Designing a minibinder against desulfoferrodoxin

The target was bacterial desulfoferrodoxin: MAKRFFRCNSCGNIIGVIKDGGGPLVCCGQPMQELKANTTDAAQEKHVPVVTVTGSNVKVCVGSVAHPMLAEHFIEWIHLETKKGAQMAHLQPGDKPEAEFSLAPGDEAIAAYAYCNLHGLWKADA

The starting minibinder was: QSADERFARRMYVLATKTPAYRAYLRERRRLRQRGLSVEELERRFFEAIYDAARRDAPDFPPSLSRERFVALLHEINEAFL

Predicted complex (target, then binder):
Amino acid sequence: MAKRFFRCNSCGNIIGVIKDGGGPLVCCGQPMQELKANTTDAAQEKHVPVVTVTGSNVKVCVGSVAHPMLAEHFIEWIHLETKKGAQMAHLQPGDKPEAEFSLAPGDEAIAAYAYCNLHGLWKADA
Amino acid sequence: QSADERFARRMYVLATKTPAYRAYLRERRRLRQRGLSVEELERRFFEAIYDAARRDAPDFPPSLSRERFVALLHEINEAFL
Repeated sequence: MAKRFFRCNSCGNIIGVIKDGGGPLVCCGQPMQELKANTTDAAQEKHVPVVTVTGSNVKVCVGSVAHPMLAEHFIEWIHLETKKGAQMAHLQPGDKPEAEFSLAPGDEAIAAYAYCNLHGLWKADA
Repeated sequence: QSADERFARRMYVLATKTPAYRAYLRERRRLRQRGLSVEELERRFFEAIYDAARRDAPDFPPSLSRERFVALLHEINEAFL
């Protein structure tokens, strides 16, 4: 299950690990930086995702107070981890800082991740 | 918003793209986790932005003082965090 994300600080590539074989991750000739959720000192209420499950619908809002969605400061993507897999929504400046997902039968929401272009990775359990 | 506010915001946004901003955020977290004031750290960071802007920005507003600029950055930083 891909729960680890990495960023290249030279080119900005972000990857999520699908299968962790334990080898080093290198981009632009340098080790990639692992993004550790909830470690940046920024407003918790604007960054920690809020997960609402209604039947098979999962709505993720970032955060309890809406995060800015400006070109210089926005939520780039939301990743939903589920019991059986994962789903991702890409956002752009001007979008609402939220995403909705549908669960397959027998699936369950486990956690949501959100990435702020300035303040990094944030996570909440469902 | 005033021309001074727009200028200060632009300089702040440029600073958020630098290693100095990431270092500022790390030290801010360290101090706050220990219950220590961040006031001096923030003053030093904002004054560094002023100094860089004064040196490098050809459109620096002629009447914008260091004190006013730093005060504007305090407000902008609060809104960004």

All structures and binding outcomes here were computed predictions, and none was measured.

Round 1 made the replacements L25I/R29H in the binder's second helix. The template, meaning the best design so far, was the starting sequence, which had no reliable placement on the target and thus no contacts to assign. According to the structural model, L25I/R29H decreased binding. The variant also lacked a dependable pose, and the effects of the branched isoleucine and the shorter histidine could not be separated.

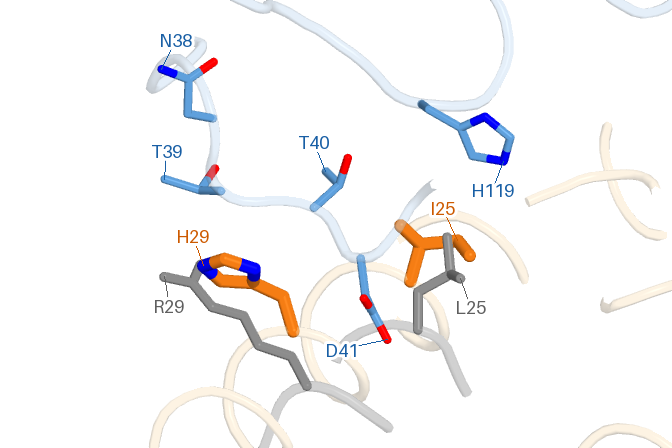
Binder replacements L25I/R29H with target N38, T39, T40, D41 and H119, showing old side chains in gray, new ones in orange and target residues in blue. These views use one predicted model apiece and draw its polar contacts as dashes; a bond that most other predictions lack is treated as absent in the text.

Round 2 tried R9I in the first helix, where the arginine had no established partner. The predicted binding call was a loss. Exchanging a long, charged side chain for a compact hydrocarbon left the binder's position uncertain, so contacts offered no explanation.

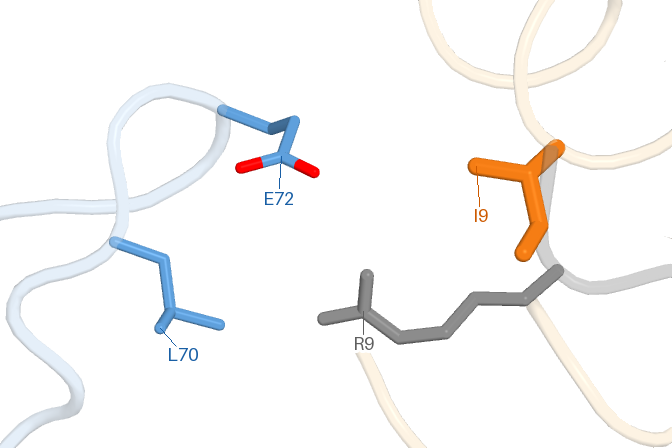
R9I with target L70 and E72.

Round 3 combined R32N in the second helix with L81M at the binder's C-terminus, neither site having known contacts. The variant was predicted to underperform the template. It gave up a positive charge and gained a more flexible terminal side chain, but no credible complex emerged to show which mattered.

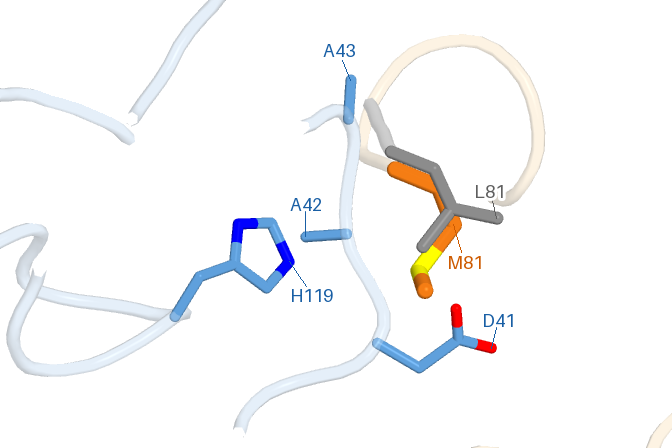
L81M with target D41, A42, A43 and H119.

Round 4 introduced T16R in the first helix, where the threonine's surroundings on the target were undefined. The computed binding verdict was unfavorable. Arginine added length and charge, yet the binder still found no convincing orientation.

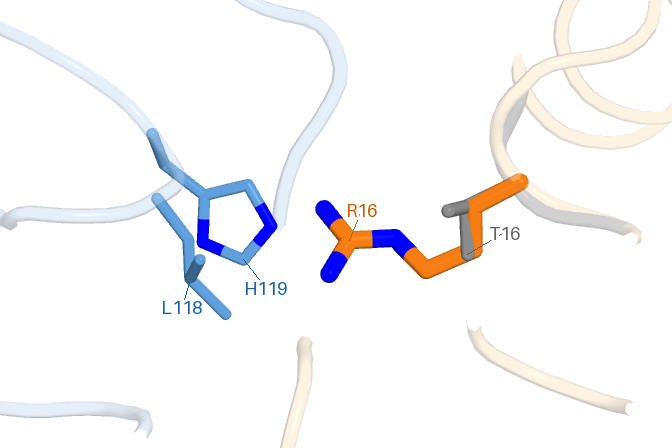
T16R with target L118 and H119, with the old binder laid onto the new pose.

Round 5 tested Y21F, removing the hydroxyl from a second-helix tyrosine with no assignable contacts. The variant's predicted affinity came out behind the template's. The hydroxyl may have been useful, although two uncertain complexes could not show how.

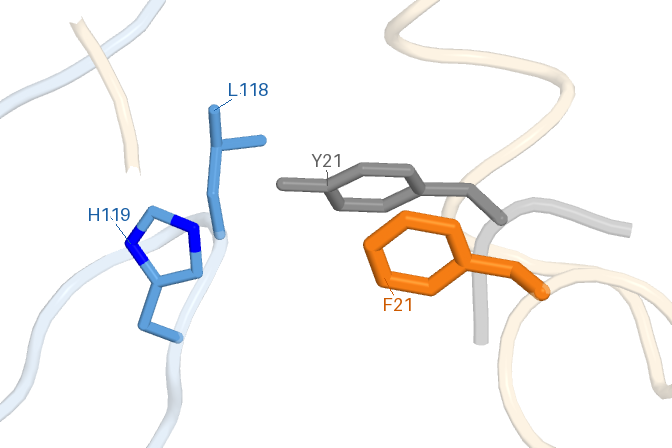
Y21F with target L118 and H119.

Round 6 made R28N in the same helix, again at a residue without an identified partner. Predicted affinity was reduced. Asparagine is shorter than arginine and generally less suited to a helix, but the pose remained too doubtful to confirm either explanation.

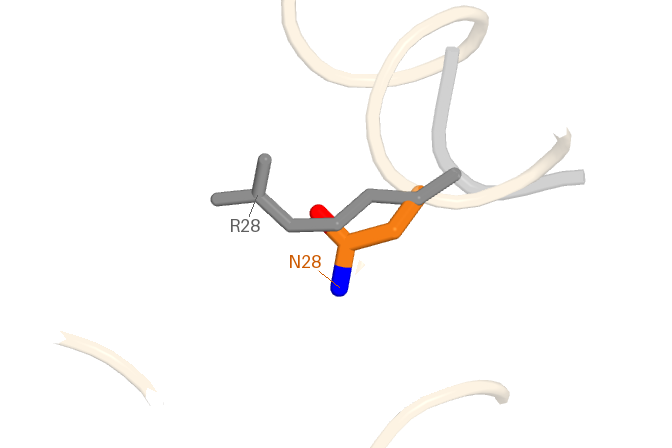
R28N, with no target residue close enough to be drawn.

Round 7 paired Y21T with E78D in the fourth helix, and neither original residue could be located against the target. According to the model, the pair decreased binding. Both replacements shortened a side chain and neither favors helices, but the unresolved complex left the cause open. The starting sequence remained the template.

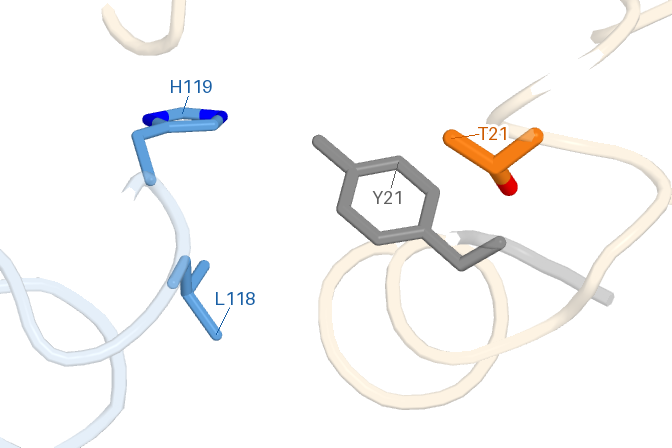
Y21T with target L118 and H119.

Round 8 returned to the first helix with R9Y, at the arginine that had no defined contacts. The predicted binding call was a large gain. The binder now adopted a well-defined pose, in which Y9 lay against target E72 and hydrogen-bonded to it. Tyrosine offers both a broad ring and a hydrogen-bond donor, a combination that probably suited this glutamate better than flexible arginine or purely nonpolar isoleucine. The R9Y variant became the template.

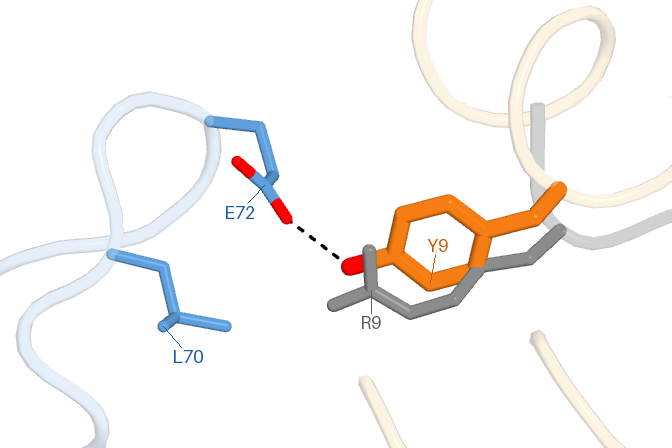
R9Y with target L70 and E72.

Round 9 made V13I/R32Y. In the first helix, V13 rested against target E72, while in the second, R32 lay against target D41 and formed a salt bridge with it. The variant was predicted to underperform the template by a wide margin, and the defined pose disappeared. Tyrosine could not supply the positive charge that complemented the aspartate, and isoleucine may have crowded the glutamate. Either could have been responsible.

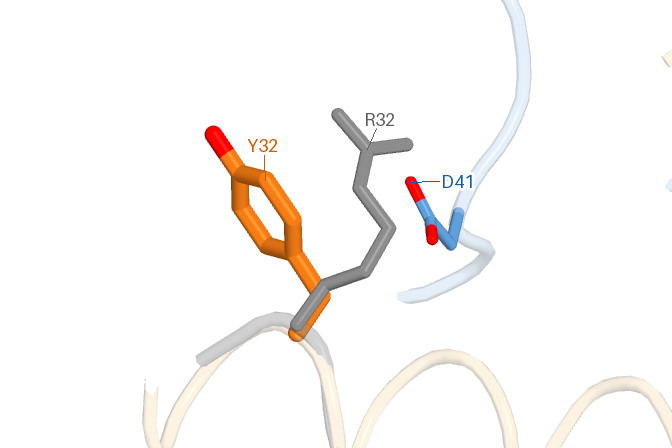
R32Y with target D41, with the variant laid onto the earlier design's pose.

Round 10 tried A79Q/F80T in the fourth helix. A79 made a backbone hydrogen bond to target K46, and F80 nestled against target H73 and L118. The computed verdict was strongly unfavorable, and no reliable complex remained. Small, polar threonine probably could not cover the surface that the phenyl ring had, though the larger glutamine beside it may also have interfered.

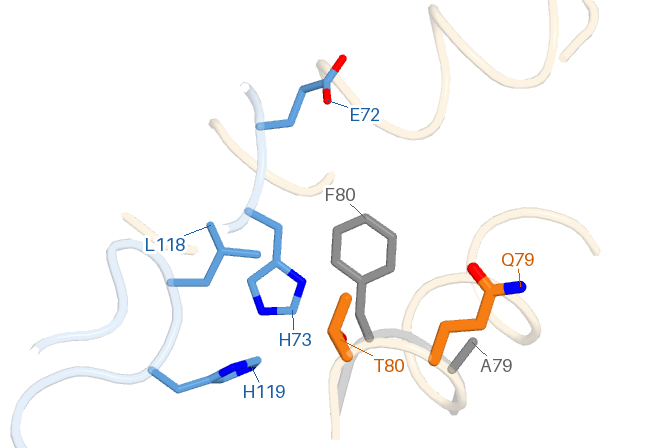
A79Q/F80T with target E72, H73, L118 and H119.

Round 11 introduced D56L in the third helix, at an aspartate with no persistent contact with the target. Predicted affinity came out far behind the template's, and the binder's placement became uncertain. Interface contacts did not explain this. The aspartate may have supported the binder's own fold, a reminder that a position away from the target is not necessarily free to change.

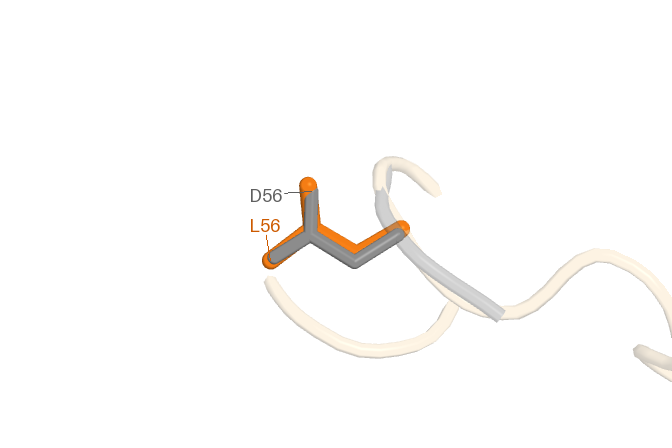
D56L, with no target residue close enough to be drawn.

Round 12 reversed a charge in the first helix with R10E. Although adjacent to Y9, this arginine did not consistently touch the target. Predicted affinity was essentially unchanged. The glutamate likewise stayed out of the interface, which probably explained why either charge was tolerated. The template kept R10.

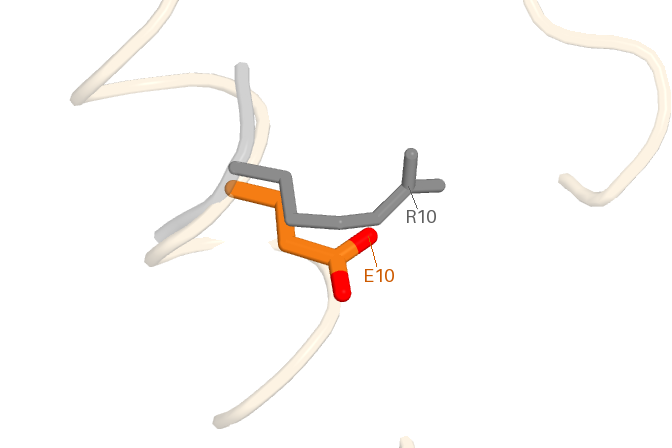
R10E, with no target residue close enough to be drawn.

Round 13 made L41A in the third helix, trimming a leucine that had no regular target partner. According to the structural model, L41A increased binding. The alanine made no lasting contact either, but binder L25 now packed against target H119, and binder R28 against target D41. Removing bulk may have let the second helix settle more closely on the target. L41A joined R9Y in the template.

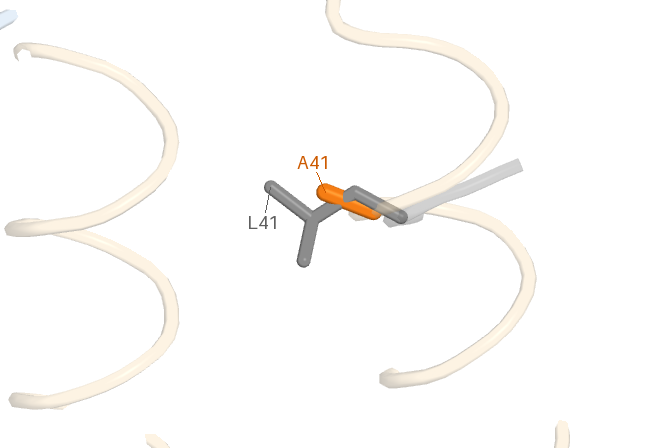
L41A, with no target residue close enough to be drawn.

Round 14 tested L25Q/F80Y. L25 leaned on target H119, and F80 on target H73 and L118. The predicted binding call was a large loss, and the model could no longer place the binder with confidence. Both replacements added polar groups where hydrocarbon had met the target, and burying such groups without partners is costly. That was a plausible cause, although the two effects were not isolated.

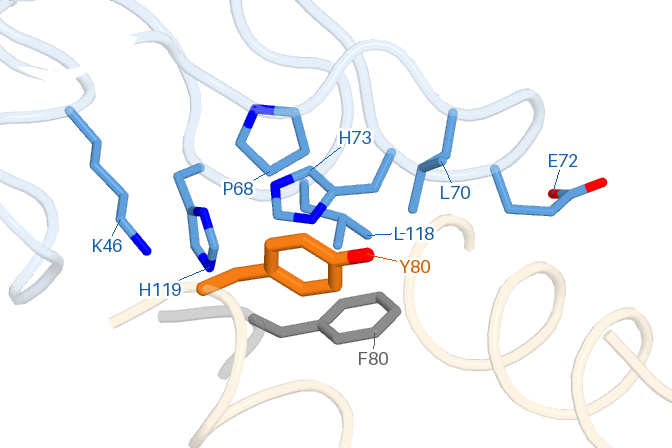
F80Y with target K46, P68, L70, E72, H73, L118 and H119.

Round 15 combined R26A in the second helix with N77D in the fourth. Neither original side chain engaged the target steadily. The variant was predicted to outperform the template. The new residues also remained outside the interface, but binder L25 gained packing against target T40, and binder F80 gained a backbone hydrogen bond to target K46. The pair lowered the binder's net charge and may have adjusted how its helices sat, with neither replacement separately creditable. Both were carried into the template.

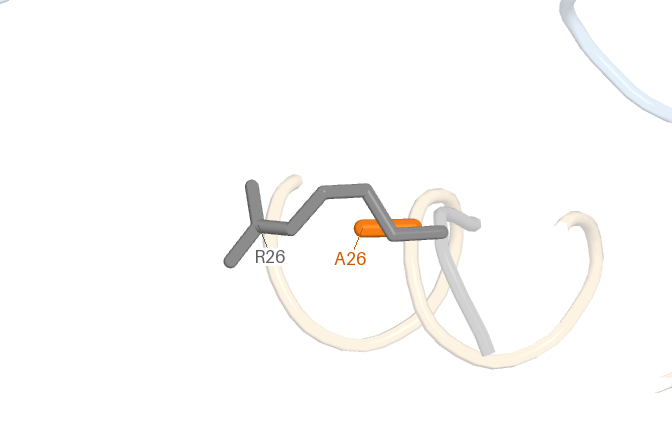
R26A, with no target residue close enough to be drawn.

Round 16 tried R28Y/F80H. R28 packed against target D41 and formed a salt bridge with it, while F80 contacted target H73 and L118 and made its backbone hydrogen bond to target K46. The computed verdict was strongly unfavorable, with no trustworthy pose. The variant gave up a charge pair and put a smaller, more polar ring in place of phenylalanine. Either change could have loosened the interface.

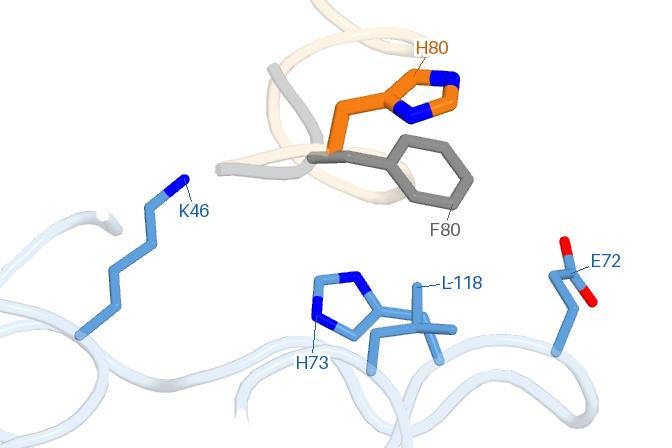
F80H with target K46, E72, H73 and L118.

Round 17 made L25D, at the leucine now seated against target T40 and H119. Predicted affinity came out far behind the template's, and the pose was lost. Aspartate offered little nonpolar surface and placed a charge where it would probably have had to shed water. Together with the earlier glutamine variant, this suggested that the site needed hydrophobic packing.

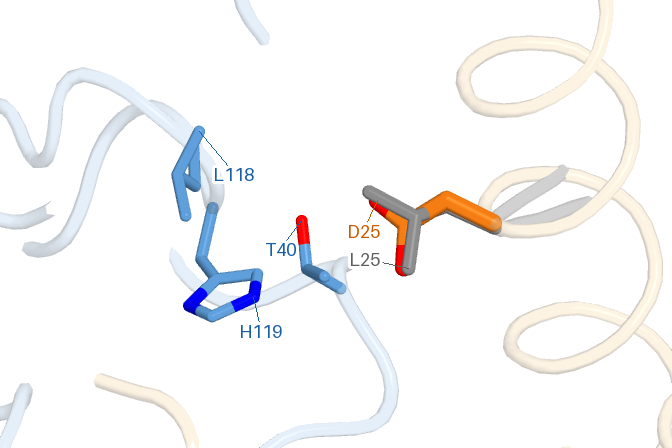
L25D with target T40, L118 and H119, with the variant laid onto the earlier design's pose.

Round 18 applied Y21F to the current template, in which Y21 both packed against target H119 and hydrogen-bonded to it. Predicted affinity was sharply reduced, and the binder no longer had a secure placement. Phenylalanine kept the ring and lacked only the hydroxyl, so the missing hydrogen bond was the likely cause. This agreed with the earlier predicted losses for phenylalanine and threonine at this position.

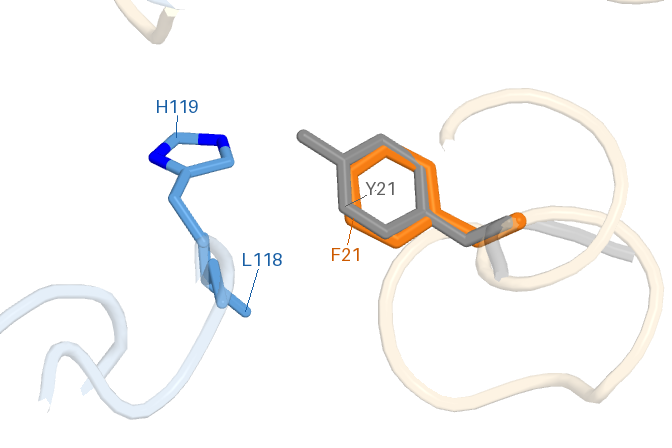
Y21F with target L118 and H119, with the variant laid onto the earlier design's pose.

The best design overall was the template from round 15, carrying R9Y/R26A/L41A/N77D. It had a confidently modelled interface and was predicted to bind far better than the start.

Its sequence was: QSADERFAYRMYVLATKTPAYRAYLAERRRLRQRGLSVEEAERRFFEAIYDAARRDAPDFPPSLSRERFVALLHEIDEAFL

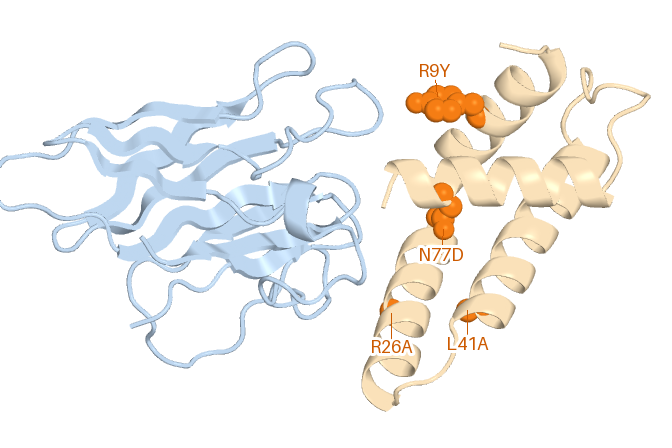
The whole final complex, with the target in pale blue, the binder in pale orange and side chains that differ from the start as orange spheres.

The predictions favored a binder that met this largely loop-built site with two tyrosines able to pack and hydrogen-bond at once: Y9 at target E72, and Y21 at target H119. They also favored hydrophobic L25 against target T40 and H119, and F80 against target H73 and L118. Long, positive R28 and R32 complemented target D41. The evidence for F80 and these arginines was less direct, since their replacements in a well-placed template always came with a second change.

Other binder residues completed the modelled interface. V13 packed against target E72, T16 against target L118, and R29 against target T39, whose backbone it also hydrogen-bonded. At the C-terminus, A79 and F80 made backbone hydrogen bonds to target K46, while L81 lay against target A42 and H119 and paired its backbone with that of target A43. Binder R22 sat near target R7, a possible repulsion that was never tested.

The predictions argued against removing either tyrosine's hydrogen-bonding ability, adding polarity at binder positions 25 and 80, or giving up the charges facing target D41. Away from the interface, they favored alanine at binder position 41 and the R26A/N77D pair, tolerated either charge at position 10, and disfavored leucine in place of D56.